# Refining a minibinder against a cupin domain

An arginine stands at the edge of a largely hydrophobic patch of β-strands on our target, a cupin type-2 domain-containing protein from a Rhodospirillaceae bacterium. Its long side chain offers a 78-residue minibinder both a surface to lean on and a charge to pair with. All structures and binding effects here are computed, not measured.

Target: MTHALAHTYDVSEREMIVETRDVRVHTLLLTAGQTIPWHKHSNVDDTFLCMTGKMTIRTDSEDAEISLKPGERYTAPAGVGHFVEPATDEGTKFLLIQAVGQHDYIPLDDPA

Starting binder: EEEEEEEEEEIERIMREVVELLIEVFPKAGNPVEIVGVEKNSSKDPPYLILRLRIKDGDKYKDVIFRIVFPSKKEIRQ

Backbone model:
């Protein structure tokens, strides 16, 4: 599994906190205009926990759009496409846990 | 001041949420990861969380220390 795909989008800060064979924990900082583009994972869930600011997660599931304030979390299940952006110009820093399973990154087209 | 104390309490609450989430996740890992120490420095600038993790490495365990940093309070206030 290639960790190098972590740089497929532009972020202001990214730090890997822990990485085992089947669990990845890292933090990301997105400033205004930076996003995590639409993508999905085959095996792992993506769990987001907002640390600062406010973040919006869009999905191609029934959940559609989720807003997180600091301390709130959301899990995008394996197979579900999702997109992440700051909700305000202040940006957002969040914890991202990718678990449990072999990591991959499957880019998706933007929906209409 | 009272505003600083409320912000410190809020940051500390978020630090607890981080730790609780990791406690939920780590037991599911194929190789054991255990949180053996937590230091919440919510009153520092910038605030930070220290995690001491014990990770199985072959027949032995090793301790690893990670720091999770929150944005500076002074920058947030403007």
């Amino acid at each position: 599994m290639t960790h190098a795909l972590a740089h497929t989008y532009d972020v202001s800060e990214r730090e890997m906190i822990v990485e085992t064979r089947d669990v990845r924990v890292h933090t990301l900082l997105l400033t205004a205009g930076q996003t995590i583009p639409w993508h999905k994972h085959s095996n792992v869930d993506d769990t987001f926990l907002c640390m600062t600011g406010k973040m919006t997660i869009r999905t191609d599931s029934e959940d559609a759009e989720i807003s997180l304030k600091p301390g709130e979390r959301y899990t995008a299940p394996a197979g579900v496409g999702h997109f992440v952006e700051p909700a305000t110009d202040e940006g957002t820093k969040f914890l991202l846990i990718q678990a449990v399973g072999q990591h991959d990154y499957i880019p998706l087209d933007d929906p209409a | 001041e009272e505003e600083e104390e409320e912000e410190e309490e809020e940051i500390e609450r978020i630090m607890r949420e981080v730790v609780e989430l990791l406690i939920e996740v780590f037991p599911k890992a194929g190789n054991p990861v255990e949180i053996v120490g937590v230091e919440k420095n919510s009153s520092k600038d910038p605030p930070y969380l220290i995690l001491r993790l014990r990770i199985k490495d072959g027949d032995k365990y090793k301790d690893v220390i990670f720091r999770i940093v929150f944005p500076s309070k002074k920058e947030i206030r403007q």

The binder's first helix lays Ile14, Val18, Leu21, Leu22 and Val25 across the patch, and its Glu24 forms a salt bridge with that arginine, target Arg73. Alongside, the binder's third strand brings Phe66 and Ile68 against target Ile17, while binder Val69 makes a backbone hydrogen bond to target Lys93. Each step starts from the best design so far and is judged against it; only improvements carry forward.

## Step 1: L22Y

Consider L22Y. Relative to the starting design, predicted affinity is sharply lowered. Binder Leu22 rests on target Val25, and tyrosine keeps that contact. Others rearrange, however: binder Gly30 loses its backbone hydrogen bond to target Asp22, and binder Ile55 replaces Leu53 against target Val18. The larger, polar-tipped ring probably fits poorly between helix and sheet.

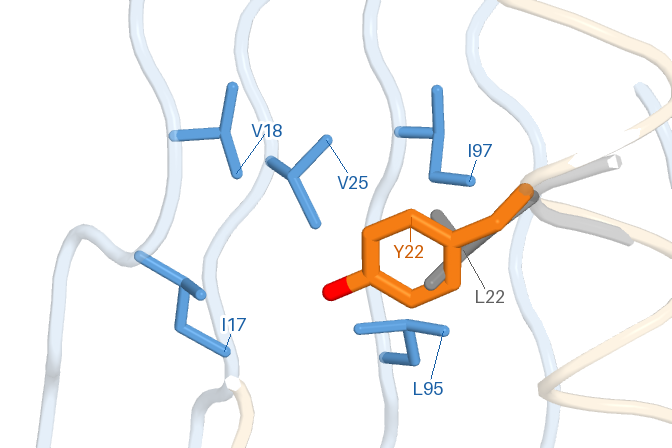
L22Y, with the old side chain gray, the new one orange, and target residues including Val25, Leu95 and Ile97 blue. The close-ups each come from a single predicted structure, whose polar contacts are dashed; the text follows the consensus of the predictions, so the two can differ.

## Step 2: E10M+I14L+A29V

The model's output for E10M+I14L+A29V is impaired binding. In the first helix, Ile14 lies against target Pro70 and Gly71, whereas leucine reaches target Met51. Binder Val29 settles on target Val23, but Met10 finds no steady partner. Leucine's different branching may suit this spot less well, although the three effects cannot be separated.

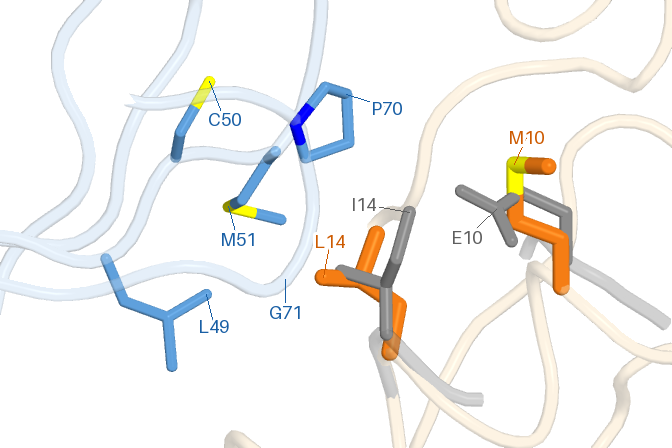
I14L and E10M, shown with target Met51, Pro70 and Gly71.

## Step 3: E17M+E24P+A29V

With E17M+E24P+A29V on the binder, predicted binding is far down, and no reliable bound arrangement emerges. Proline is the natural suspect: it removes the charge that pairs with target Arg73 and lacks the amide hydrogen a helix needs. The two accompanying changes in that helix may also contribute.

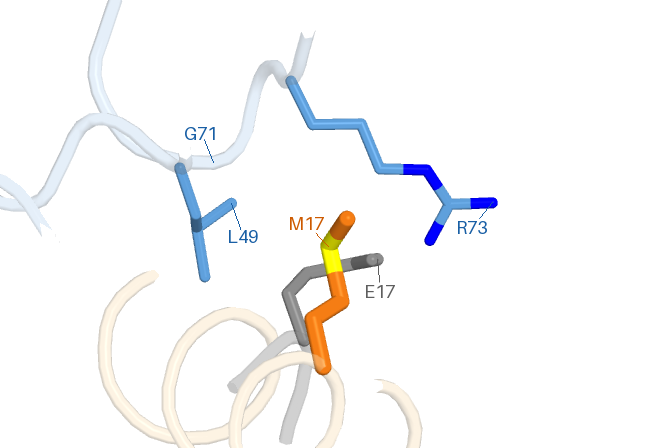
E17M, shown with target Leu49, Gly71 and Arg73.

## Step 4: F66H+F70E+P71H

Against this target, F66H+F70E+P71H is predicted to be a wash. Binder His66 still meets target Ile17. In the following loop, Glu70 gives up phenylalanine's contact with target Met51, and His71 only grazes target Thr52. The binder shifts, bringing its Ile14 onto target Met51 and its Phe26 onto target Thr20, which may offset the losses.

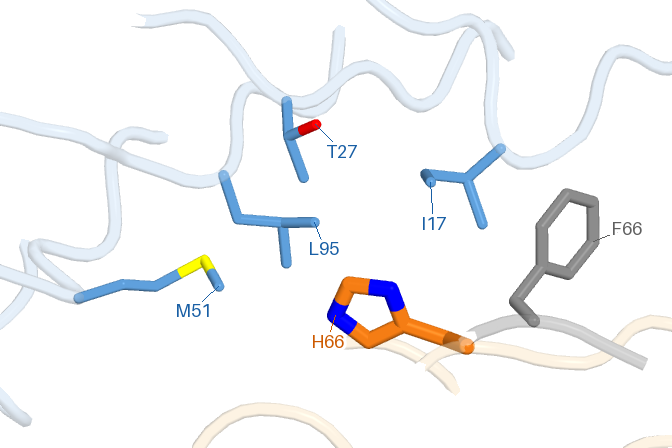
F66H with target Ile17 and Met51, the old binder overlaid on the new pose.

## Step 5: G58D

Consider G58D. Predicted affinity is raised, and the change is kept. Neither glycine nor aspartate at this loop position holds a contact with the target. Elsewhere, binder Pro71 gains a backbone hydrogen bond to target Thr52, binder Lys73 pairs with target Glu90, and binder Ile76 meets target Leu29. Replacing a flexible glycine may steady the fold, an indirect effect we can only infer.

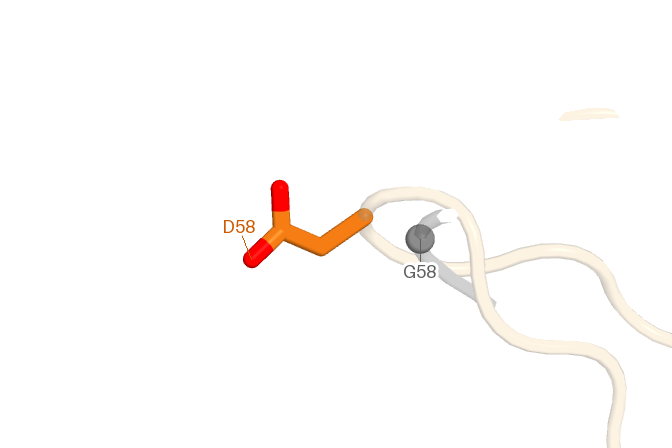
G58D, with no target residue near enough to draw.

## Step 6: A29Y+G30K+F66N

For A29Y+G30K+F66N, the model reports impaired binding. At the end of the first helix, Tyr29 spreads over target Val23, Ala99 and Val100, while binder Asn66 hydrogen-bonds to the backbone of target Ile17. Yet position 30 loses its backbone hydrogen bond to target Asp22, and the recently gained bonds to target Thr52 and Glu90 disappear. New contacts may thus cost more than they return.

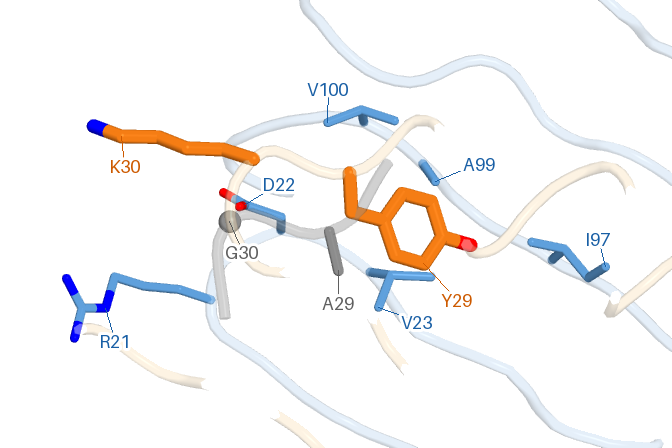
A29Y and G30K, shown with target Asp22, Val23, Ala99 and Val100.

## Step 7: F66K

With F66K on the binder, predicted binding is up, so Lys66 joins Asp58 in the best design so far. This third-strand residue lies against target Ile17 before and after. Lysine's methylene chain can supply nonpolar contact while its amine stays in water, but the unchanged contacts do not explain the gain.

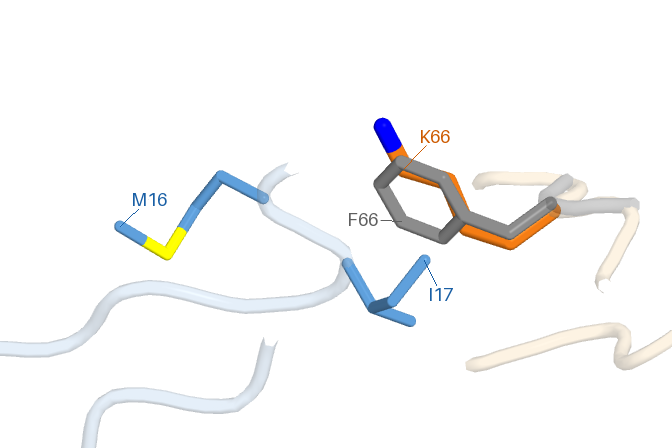
F66K beside target Met16 and Ile17.

## Step 8: V18A

For V18A, the prediction is a probable impairment. Binder Val18, in the first helix, sits on target Leu49; alanine scarcely reaches it. Binder Leu21 also loses Leu49. Trimming the valine likely leaves a gap in the hydrophobic interface, for which new contacts by binder Leu22 and Phe26 do not compensate.

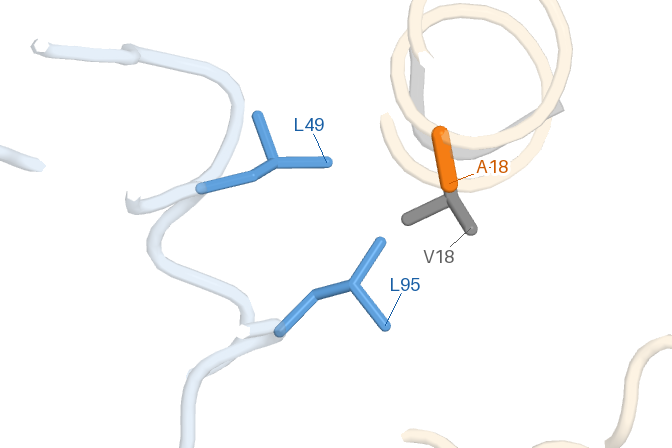
V18A beside target Leu49 and Leu95.

## Step 9: S72T

Consider S72T. Computed affinity is neither appreciably raised nor lowered, so serine stays. Both side chains only brush target Thr52 from a binder loop, and the added methyl group appears to find little use. Binder Asn31 loses contact with target Thr20 at no evident cost.

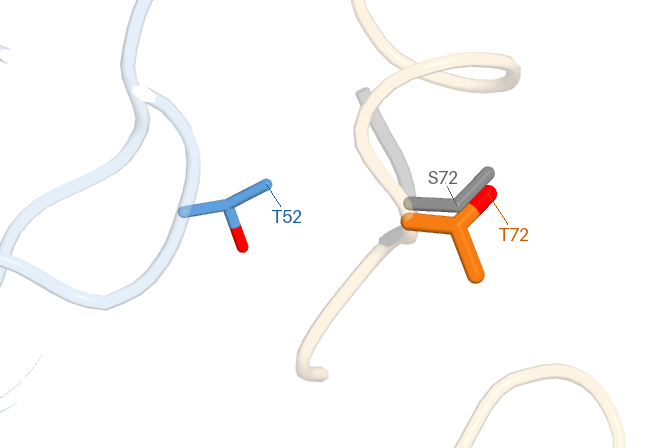
S72T beside target Thr52.

## Step 10: K28H+V33D+K73Y

The model's output for K28H+V33D+K73Y is weaker binding. Binder His28 keeps only a trace of lysine's contact with target Val100. In the first strand, Asp33 loses valine's light touch on target Val18 and Thr20. In the second helix, Tyr73 cannot maintain the salt bridge to target Glu90. Any of these losses could contribute.

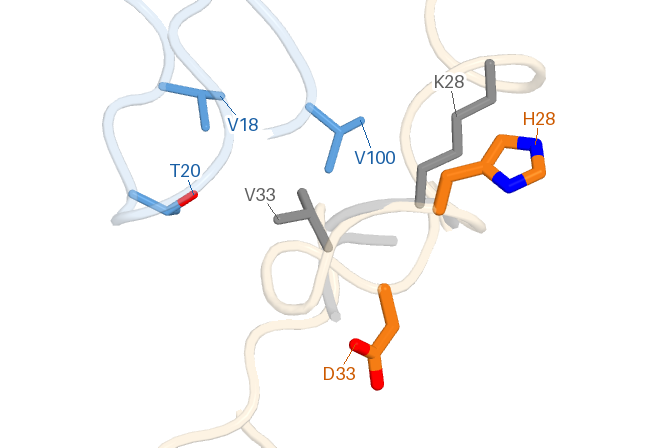
K28H and V33D, shown with target Val18, Thr20 and Val100.

## Step 11: L22S+I68T+V69Q

With L22S+I68T+V69Q on the binder, predicted binding falls steeply, and the complex cannot be modelled with confidence. Binder Leu22 and Ile68 normally cover target Val25 and Met51, so smaller polar residues probably loosen helix and strand together. Binder Val69 bonds to target Lys93 through its backbone, which glutamine could do in principle, though it favors strands less.

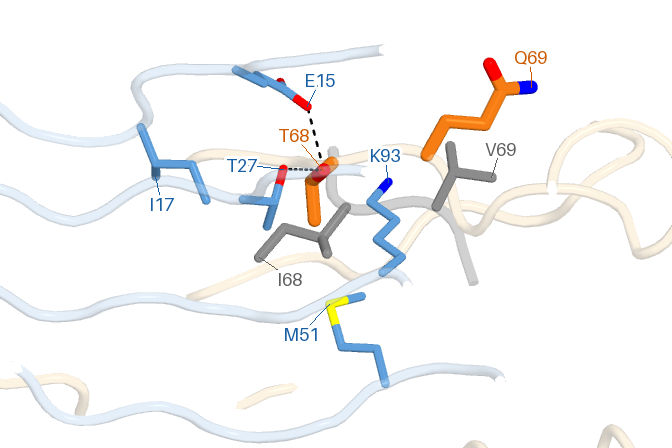
I68T and V69Q, shown with target Ile17, Met51 and Lys93.

## Step 12: V25T

V25T is computed to be a probable wash and is not kept. Threonine has nearly the shape of valine and preserves this helix position's contact with target Ile97. The position appears to tolerate a hydroxyl group when shape is conserved.

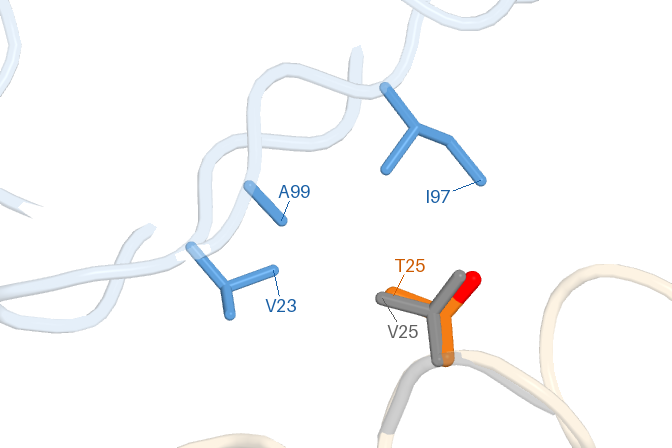
V25T beside target Val23, Ile97 and Ala99.

## Step 13: L22I+P27R+S42V

Consider L22I+P27R+S42V. Predicted affinity is raised, and all three changes carry forward. Binder Ile22 retains the contact with target Val25, while Arg27 and Val42, like their predecessors, have no lasting target partner. Binder Phe26 now engages target Thr20, Val23 and Val25, although the hydrogen bond to target Asp22 is among the contacts lost. Removing a helical proline or reshaping position 22 may let Phe26 settle, but no single change can be credited.

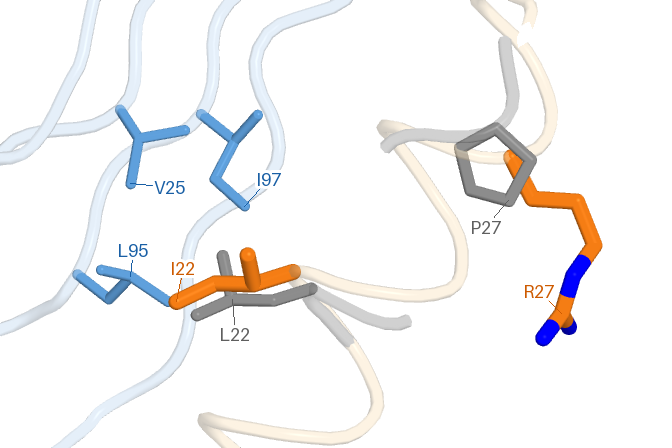
L22I and P27R, shown with target Val25, Leu95 and Ile97.

## Step 14: I76L

For I76L, the model reports essentially unaltered binding, so isoleucine stays. From the second helix, both isomers nestle against target Leu29, Thr52, Gly91 and Thr92, and leucine also reaches target Glu90. This patch seems to accept either branching pattern.

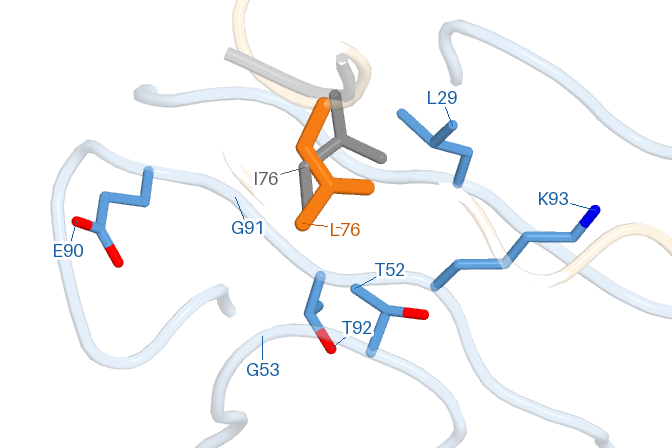
I76L among target Leu29, Thr52, Glu90, Gly91 and Thr92.

## Step 15: R67K

With R67K on the binder, predicted binding is flat, and arginine remains. Either residue at this third-strand position makes only glancing contact with target Glu15. The charge is conserved, so the interface presumably registers little difference.

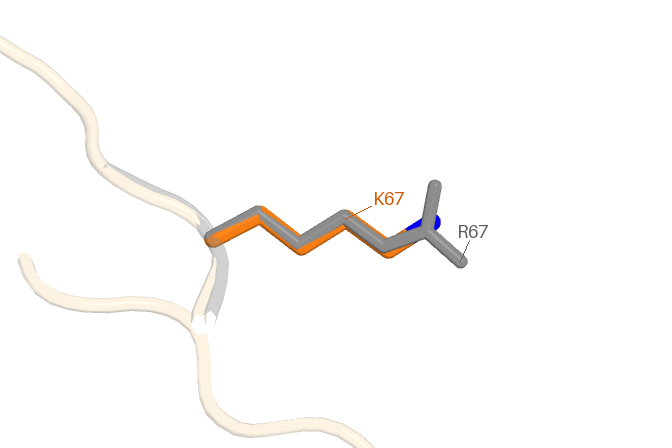
R67K, with no target residue close enough to show.

## Step 16: I23V+R67K+K73A

The prediction for I23V+R67K+K73A is a likely wash, and none is retained. Binder position 23 stays clear of the target, and Lys67 again skims target Glu15. Binder Lys73 by now only grazes target Glu90, so alanine, which rests against that residue, has no salt bridge to forfeit.

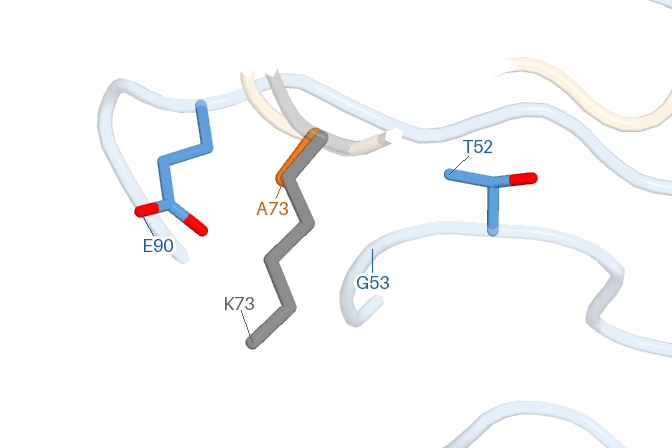
K73A beside target Thr52, Gly53 and Glu90.

## Step 17: E10P+A29P+S72G

Consider E10P+A29P+S72G. Relative to the best design so far, expected affinity is greatly lowered. Binder Pro29 keeps little of alanine's contact with target Val100, and Pro10 and Gly72 lose what were already faint contacts. Binder Ile14 also leaves target Gly71, and binder Ile22 leaves target Val25. The prolines plausibly distort the first helix, though the more flexible loop may share responsibility.

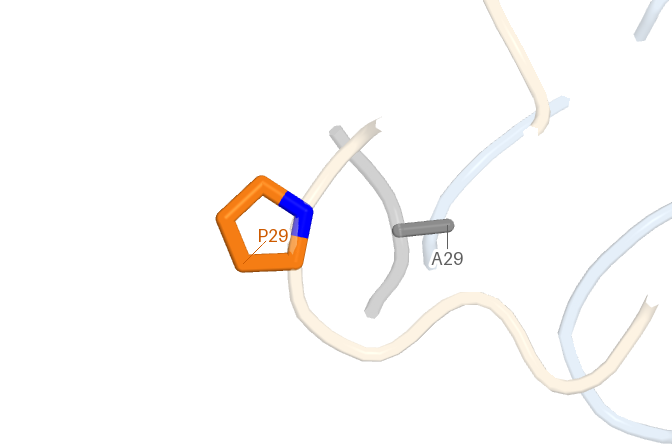
A29P, with the old binder overlaid on the new pose and no target residue near enough to draw.

## The resulting design

The best design overall comes from step 13. It carries L22I+P27R+S42V+G58D+F66K and is predicted to bind far better than the starting binder.

Final binder: EEEEEEEEEEIERIMREVVELIIEVFRKAGNPVEIVGVEKNVSKDPPYLILRLRIKDDDKYKDVIKRIVFPSKKEIRQ

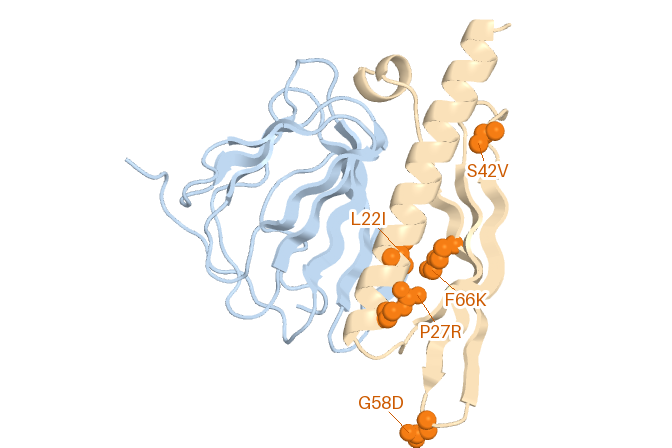
The final complex, with the target pale blue, the binder pale orange and side chains that differ from the start as orange spheres.

## What this target wants from a binder

The predictions favor a helix with a hydrophobic face against the target's sheet. Binder Ile14 covers target Pro70 and Gly71, binder Val18 and Leu21 cover target Leu49, and binder Glu24 pairs with target Arg73. Binder position 22 suits a medium aliphatic side chain, position 25 accepts valine or threonine, and the ring of Phe26 spans target Val18, Thr20, Val23 and Val25.

Beside the helix, the favored design places nonpolar Ile68 and Phe70 on target Met51, with backbone hydrogen bonds from binder Val69 and Pro71 to target Lys93 and Thr52. Lysine is preferred to phenylalanine at binder position 66. The second helix supplies isoleucine or leucine at position 76 against target Leu29, and Arg77 to pair with target Glu90. Away from the interface, aspartate is preferred to glycine at binder position 58.

The predictions disfavor tyrosine at binder position 22 and alanine at 18. Less certainly, because these changes occur only in combinations, they argue against new prolines in the first helix, larger residues in place of Ala29, and small polar residues at both 22 and 68.